# A minibinder for a nuclear transport factor 2 family protein from Alphaproteobacteria

Target sequence: MNFDAVKKAIEAMMDGDSAPFIALCSKDIYWESIHKSSVGGKVKNHAEVELMLGGLKWAHDPQVTCLIDTAEVIAFTHLHESDPTTTYLCNAHIQNGKIAKYFYAKVVNAN

Starting binder: SKEEAEEFIENLEEELEEAIDKQLKFADLLPDKKVRKKLVRAFYEWAEKVIKEAKEAVKKKLQ

Modelled complex:
Amino acid sequence: MNFDAVKKAIEAMMDGDSAPFIALCSKDIYWESIHKSSVGGKVKNHAEVELMLGGLKWAHDPQVTCLIDTAEVIAFTHLHESDPTTTYLCNAHIQNGKIAKYFYAKVVNAN
Amino acid sequence: SKEEAEEFIENLEEELEEAIDKQLKFADLLPDKKVRKKLVRAFYEWAEKVIKEAKEAVKKKLQ
Repeated sequence: MNFDAVKKAIEAMMDGDSAPFIALCSKDIYWESIHKSSVGGKVKNHAEVELMLGGLKWAHDPQVTCLIDTAEVIAFTHLHESDPTTTYLCNAHIQNGKIAKYFYAKVVNAN
Repeated sequence: SKEEAEEFIENLEEELEEAIDKQLKFADLLPDKKVRKKLVRAFYEWAEKVIKEAKEAVKKKLQ
């Protein structure tokens, strides 16, 4: 697993198809929003992630920028054309070639 | 105004620090210390870039 795979999955999700991202996740994935204003909370499996992501519509043409691309962690930012004031700081912990833990924080700034 | 711009930058710095601090609390779950250090460096380098760009944009608006 590398950043290119994660980026493609994020881009597909922004177009309304969360299946590629869910396929990258381990079956017992731990997902947490770590900013108090974020939706999503804590989830513990594929079904909960799919339900949470299925209700979201994000910007077309997301800008996904790599911060680190290693075998153990992939960190990146993304922002959306429809909400350029918000950047998401994301941190995916990799175990056995799957995303085992996913943490994101929302940073709101004026453009 | 200059006062509004300074407050905006201070608030952004606080928001970035909080987001990074929360992310770094989970970095301790990574078993490799070198990977943890790379992640920490990457987050702070990103934050520095965001702040630099914000300061430049504010400076242009105050001209």

All structures and effects on binding described here came from computation, and none was measured.

## The binder's loop and flanking helices

L30Y presumably made the binder inferior to its parent, the starting design, in binding the target. L30, in the loop between the binder's two helices, had rested against target V73 and H93. The tyrosine design could not be placed reliably, so its contacts were unknown, but a large, polar-tipped ring may have fitted poorly there.

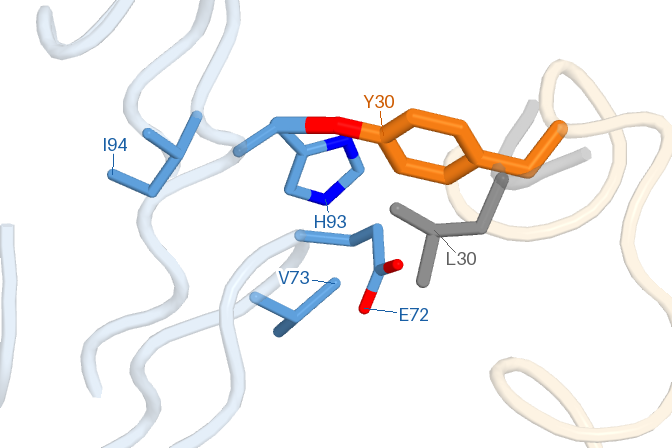
L30Y near target E72, V73, H93 and I94, with the old side chain gray, the new one orange and target residues blue. Each close-up shows one of several predicted models, with close polar atoms joined by dashes; the text goes by what most predictions agree on, which may be fewer bonds.

The next design carried L12F/E15Q, and the predicted verdict was destabilizing for binding. In helix 1 of the parent, L12 lay against target N109, while E15 touched target V107 and hydrogen-bonded to the V108 backbone. No dependable complex emerged, leaving the added bulk and the lost charge as inseparable possible causes.

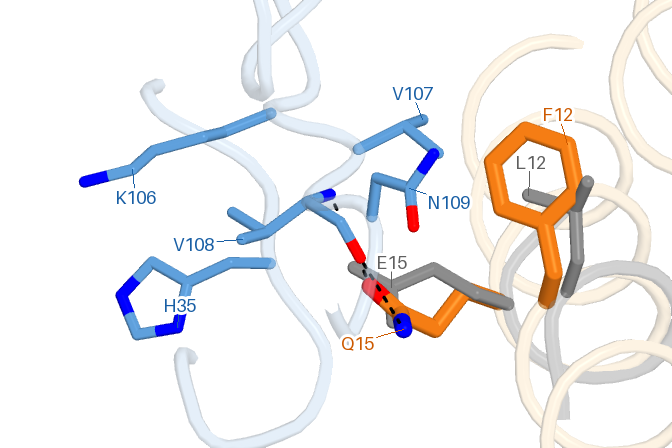
L12F/E15Q with target H35, K106, V107, V108 and N109.

The predicted affinity conferred by L39I trailed that of the parent. L39, in helix 2, had leaned on target V73, and with isoleucine the binding position became uncertain. The two side chains are equal in size, so shape may have mattered: isoleucine branches closer to the backbone.

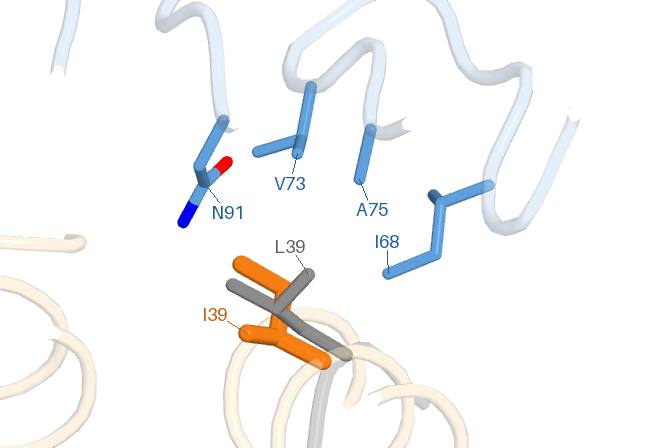
L39I with target I68, V73, A75 and N91.

## Helix 1 and the target's C-terminal end

With the parent as the baseline, F8Y raised predicted affinity. F8 had contacted target A110. Tyrosine kept that contact, extended to target N109 and N111, and hydrogen-bonded to N109. Its hydroxyl probably suited this asparagine-rich tail, offering a polar partner without giving up the ring. This design became the parent.

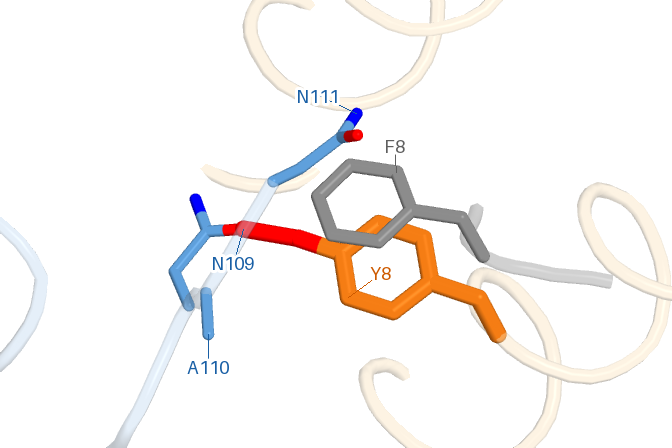
F8Y with target N109, A110 and N111.

L16F was examined next, and modelled binding was greatly diminished. Phenylalanine met target V107, as leucine had. Elsewhere, binder Q23 gained a hydrogen bond to target N91 and binder F26 reached target E32, but the Y8 hydrogen bond disappeared, as did binder Q23's packing with target L89 and binder A42's with target L67. The larger ring may have nudged the helices out of their seat.

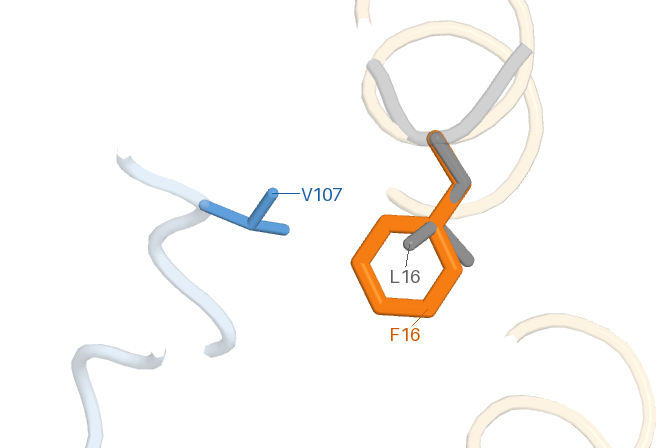
L16F beside target V107.

## The helices across the target's sheet

With K38M/F43T in place, predicted binding fell sharply, and no trustworthy arrangement was found. In the parent's helix 2, K38 touched target I68, and F43 covered target L67, A75, L89 and N91. Small, polar threonine could hardly have filled that mostly hydrophobic patch, although its effect was not separated from the methionine's.

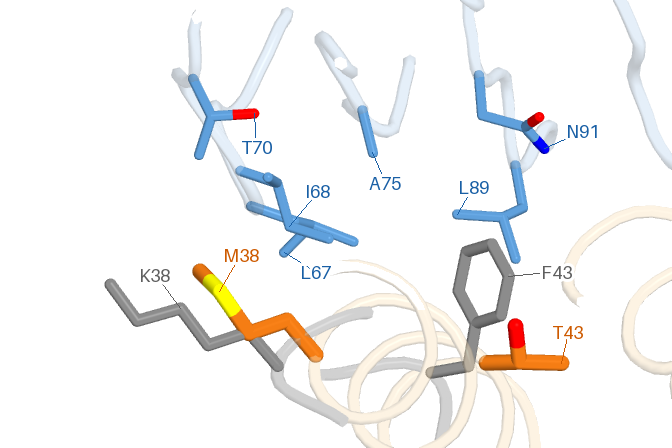
K38M/F43T with target L67, I68, T70, A75, L89 and N91.

As a partner for the target, the E15I/F26I design was presumably inferior to the parent. E15 had by now formed a salt bridge with target K36, whereas isoleucine retained only the contact with target V107. I26 met target I34 and F103 just as F26 had, though binder L29 left target K101. Losing the charge pair was a plausible cost, but neither mutation was tested alone.

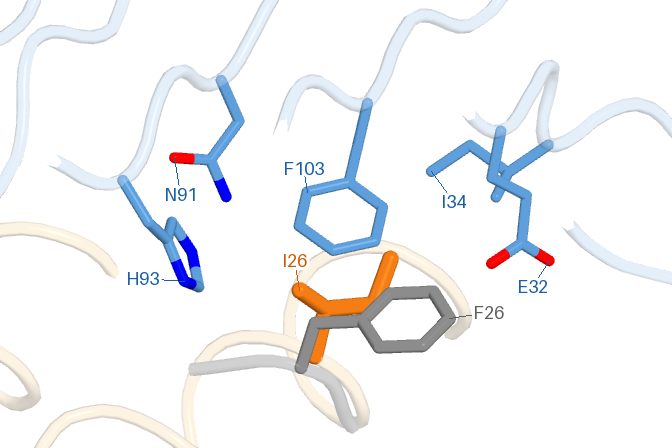
F26I with target E32, I34, N91, H93 and F103.

For A27I/K38E, the computed verdict was stabilizing for binding. Neither residue at binder position 27 kept a lasting hold on the target, and E38 only grazed target I68 and T70, where lysine had rested on I68. The Y8 hydrogen bond and binder E15's packing against target K36 also vanished. The contacts did not explain the gain. Both mutations passed into the new parent.

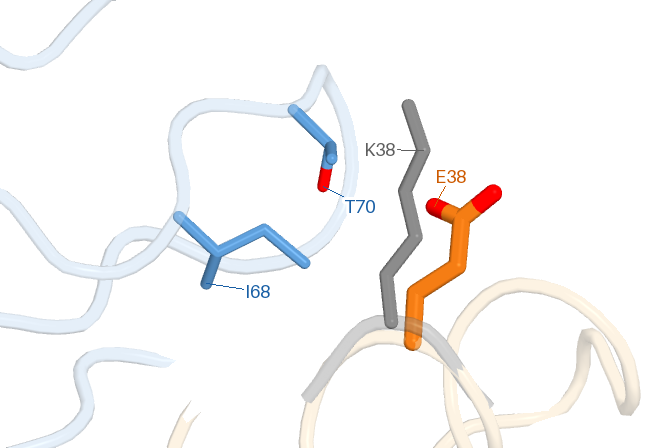
K38E with target I68 and T70.

The expected affinity conferred by K22L/F26A exceeded that of the parent. L22 kept lysine's contact with target I34 and added H35. A26 gave up target E32 but still touched F103, which binder L29 now reached too, and binder E18 formed a salt bridge with target K36. Removing a positive charge near K36 and trimming the ring may together have let helix 1 settle closer. The pair was carried forward, and it showed that position 26 did not have to be aromatic.

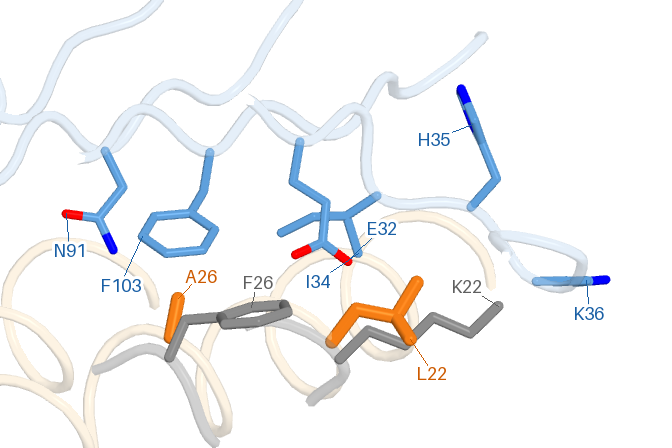
K22L/F26A with target E32, I34, H35, K36, N91 and F103.

## The margins of the interface

Relative to this parent, I20L/A57E lowered predicted affinity. Binder position 20 only brushed target L89 with either side chain, and E57 made a faint new contact with target N111. Binder Y8 recovered its hydrogen bond to target N109, but the salt bridge between binder E18 and target K36 was lost. That loss may have contributed, and the restored hydrogen bond did not rescue the design.

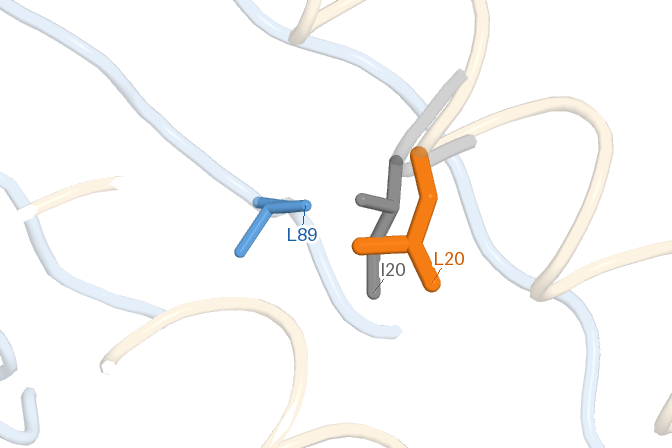
I20L beside target L89.

L24A/E53N came next, and modelled binding was essentially unaffected. Neither binder position consistently met the target, before or after, which probably explained the tolerance. A few contacts shifted elsewhere, including the loss of binder E15's hydrogen bond to the target V108 backbone. The parent was retained.

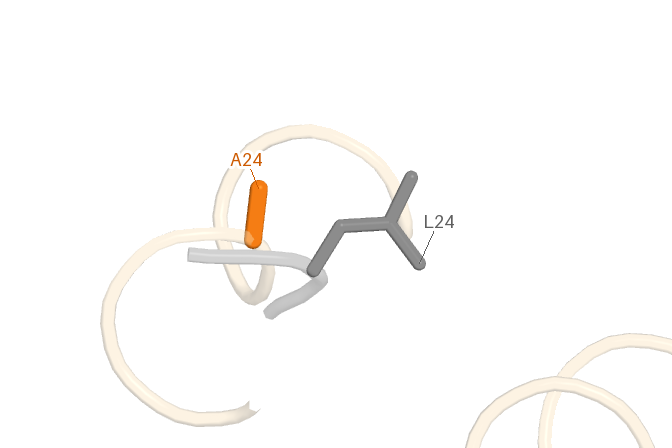
L24A, with no target residue near enough to be drawn.

With D32S/V40A in place, predicted binding dropped steeply. D32, in the binder's loop, had sat near the like charge of target E72, and serine removed that pairing while hardly reaching E72. Position 40 stayed clear of the target, and binder Y8 lost target A110. These contacts did not account for so large a drop. Either original residue might have supported the binder's own fold.

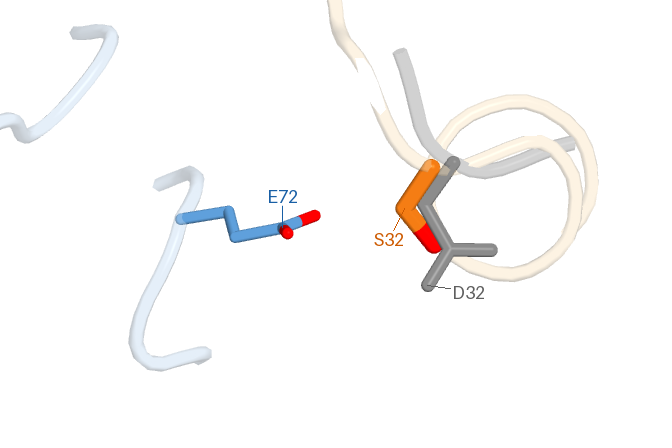
D32S beside target E72.

## Helix 2 and its surroundings

L12E/W46L presumably left the binder far inferior to the parent at binding the target, and its placement could not be resolved. L12 had touched target N109, while W46 spanned target L67, T77 and L89. Leucine could not have covered as much of the sheet as tryptophan, but the new charge at position 12 might also have been responsible.

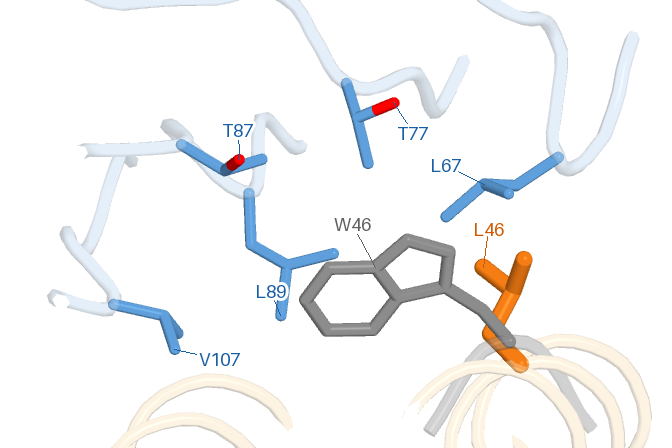
W46L, laid onto the earlier design's pose, with target L67, T77, T87, L89 and V107.

The verdict computed for A42M/K61P was strongly destabilizing for binding. A42 had sat against target L67, yet M42 appeared beside target I34 and H35, across the binding surface, suggesting a different binding orientation. Binder L29 lost target F103, and binder V35 lost target E72. Methionine may have been too long for alanine's place, while proline, though away from the target, could have disturbed the end of helix 2.

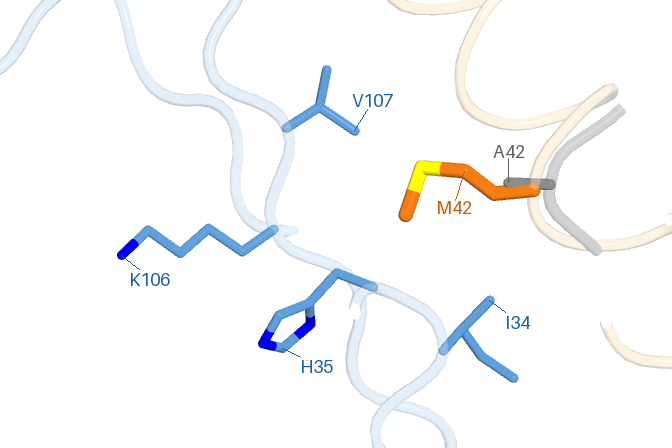
A42M, with the old binder laid onto the new pose, near target I34, H35, K106 and V107.

The predicted affinity conferred by L39F trailed the parent's by a wide margin. In this parent, L39 only skimmed target I68, V73, A75 and N91, but the phenylalanine design yielded no reliable complex. Taken with L39I, this suggested that leucine's particular shape mattered and that light contact did not imply spare room.

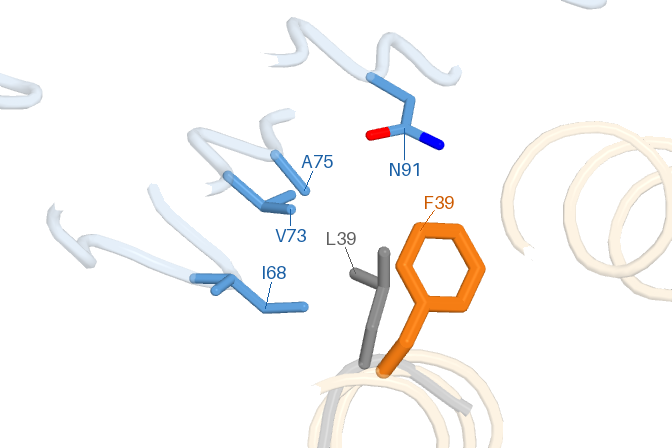
L39F with target I68, V73, A75 and N91.

## Helix 1 along the target's strands

Against the parent, A26P lowered predicted affinity. Proline still touched target F103, and binder Y8 regained its hydrogen bond to target N109, but binder L29 lost target F103 and binder F43 lost target A75. Proline cannot donate a backbone hydrogen bond, so it may have distorted the end of helix 1.

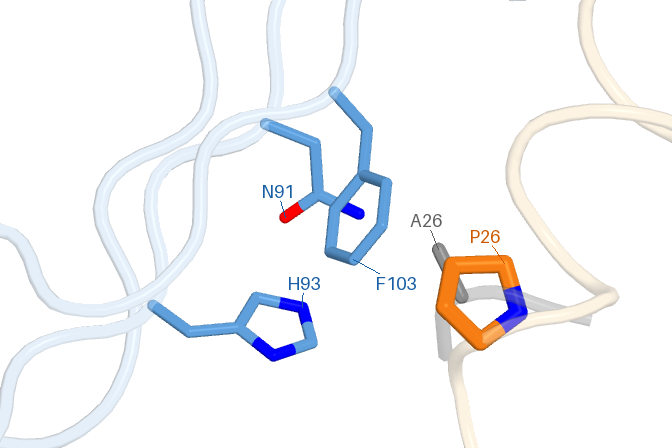
A26P with target N91, H93 and F103.

L12E/L16A was then examined, and computed binding was much diminished. E12 still met target N109, but A16 no longer reached target V107, and binder E15 lost its hydrogen bond to the target V108 backbone. Together with L16F, this hinted that position 16 needed a medium-sized hydrophobic residue. However, both designs containing L12E fared badly, so the glutamate may have shared the blame.

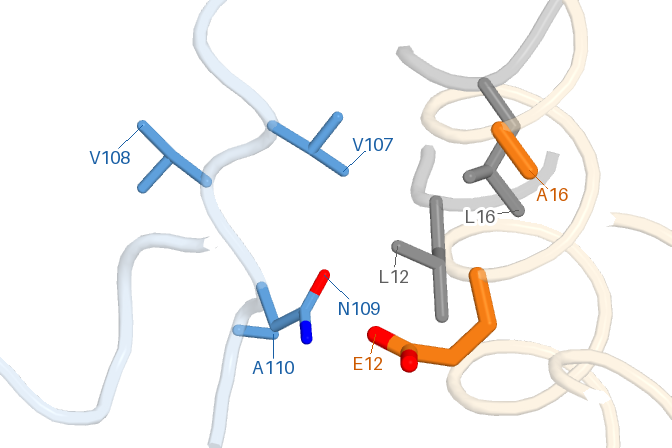
L12E/L16A with target V107, V108, N109 and A110.

With A19M/L22F in place, predicted binding fell markedly. M19 pressed against target L89, A105 and V107, which alanine had scarcely reached. F22 spread over target E32, S33, I34, F103 and Y104, but left H35. Meanwhile, the salt bridge from binder E18 to target K36 broke, and binder A42 lost target L67. The added bulk may have bought local contact at the expense of the overall fit.

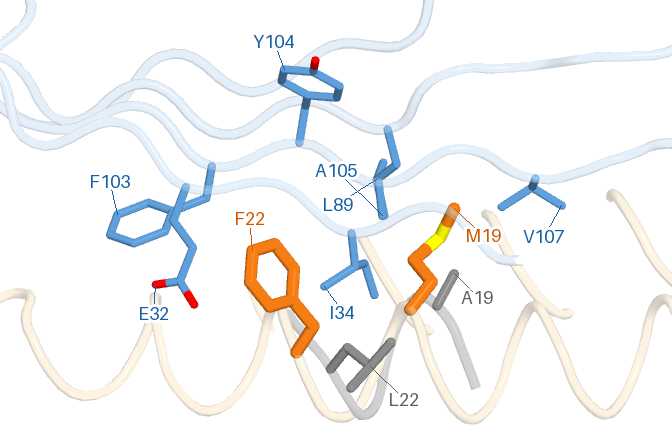
A19M/L22F with target E32, I34, L89, F103, Y104, A105 and V107.

## The interface as a whole

The best design combined F8Y/K22L/F26A/A27I/K38E. It was predicted to bind far better than the starting binder, with a confidently modelled interface.

Final binder: SKEEAEEYIENLEEELEEAIDLQLKAIDLLPDKKVRKELVRAFYEWAEKVIKEAKEAVKKKLQ

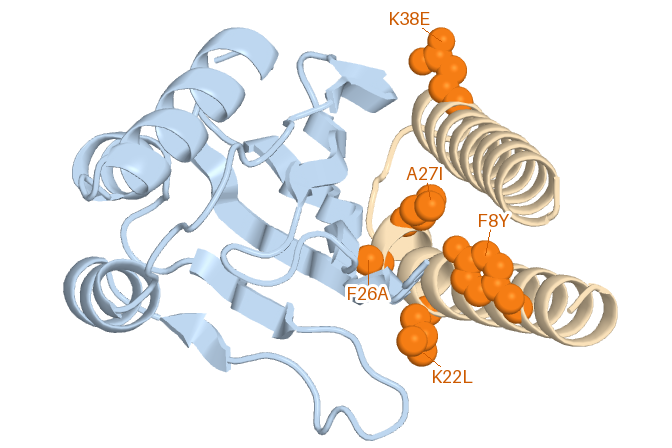
The final complex, with the target pale blue, the binder pale orange and side chains that differ from the start as orange spheres.

The predictions favored a binder that covered the target's hydrophobic sheet around L67 and L89 with large aromatics, F43 and W46, beside a small A42. Leucine was preferred at binder position 16 against target V107, at 30 against target V73 and H93, and at 39 nearby. Binder L12 was retained against target N109. As a pair, binder L22 and A26 suited target I34, H35 and F103, with binder L29 also meeting F103. I27 and E38 were likewise favored together, for unclear reasons.

Polar contacts completed the favored interface. Tyrosine at binder position 8, the only single mutation to improve predicted binding, ended up hydrogen-bonded to the target N109 backbone. Binder E15 bonded to the target V108 backbone, and binder E18 paired with target K36. Binder Q23, never mutated, bonded to target N91 and the backbones of L89 and F103.

The predictions disfavored larger rings at binder positions 16, 30 and 39, isoleucine at 39 and proline at 26. On the less direct evidence of paired mutations, they also argued against shrinking 43 or 46, enlarging 19, 22 or 42, charging 12, or removing the acids at 15 and 32. Overall, they favored side chains sized to their sites over simply adding contact.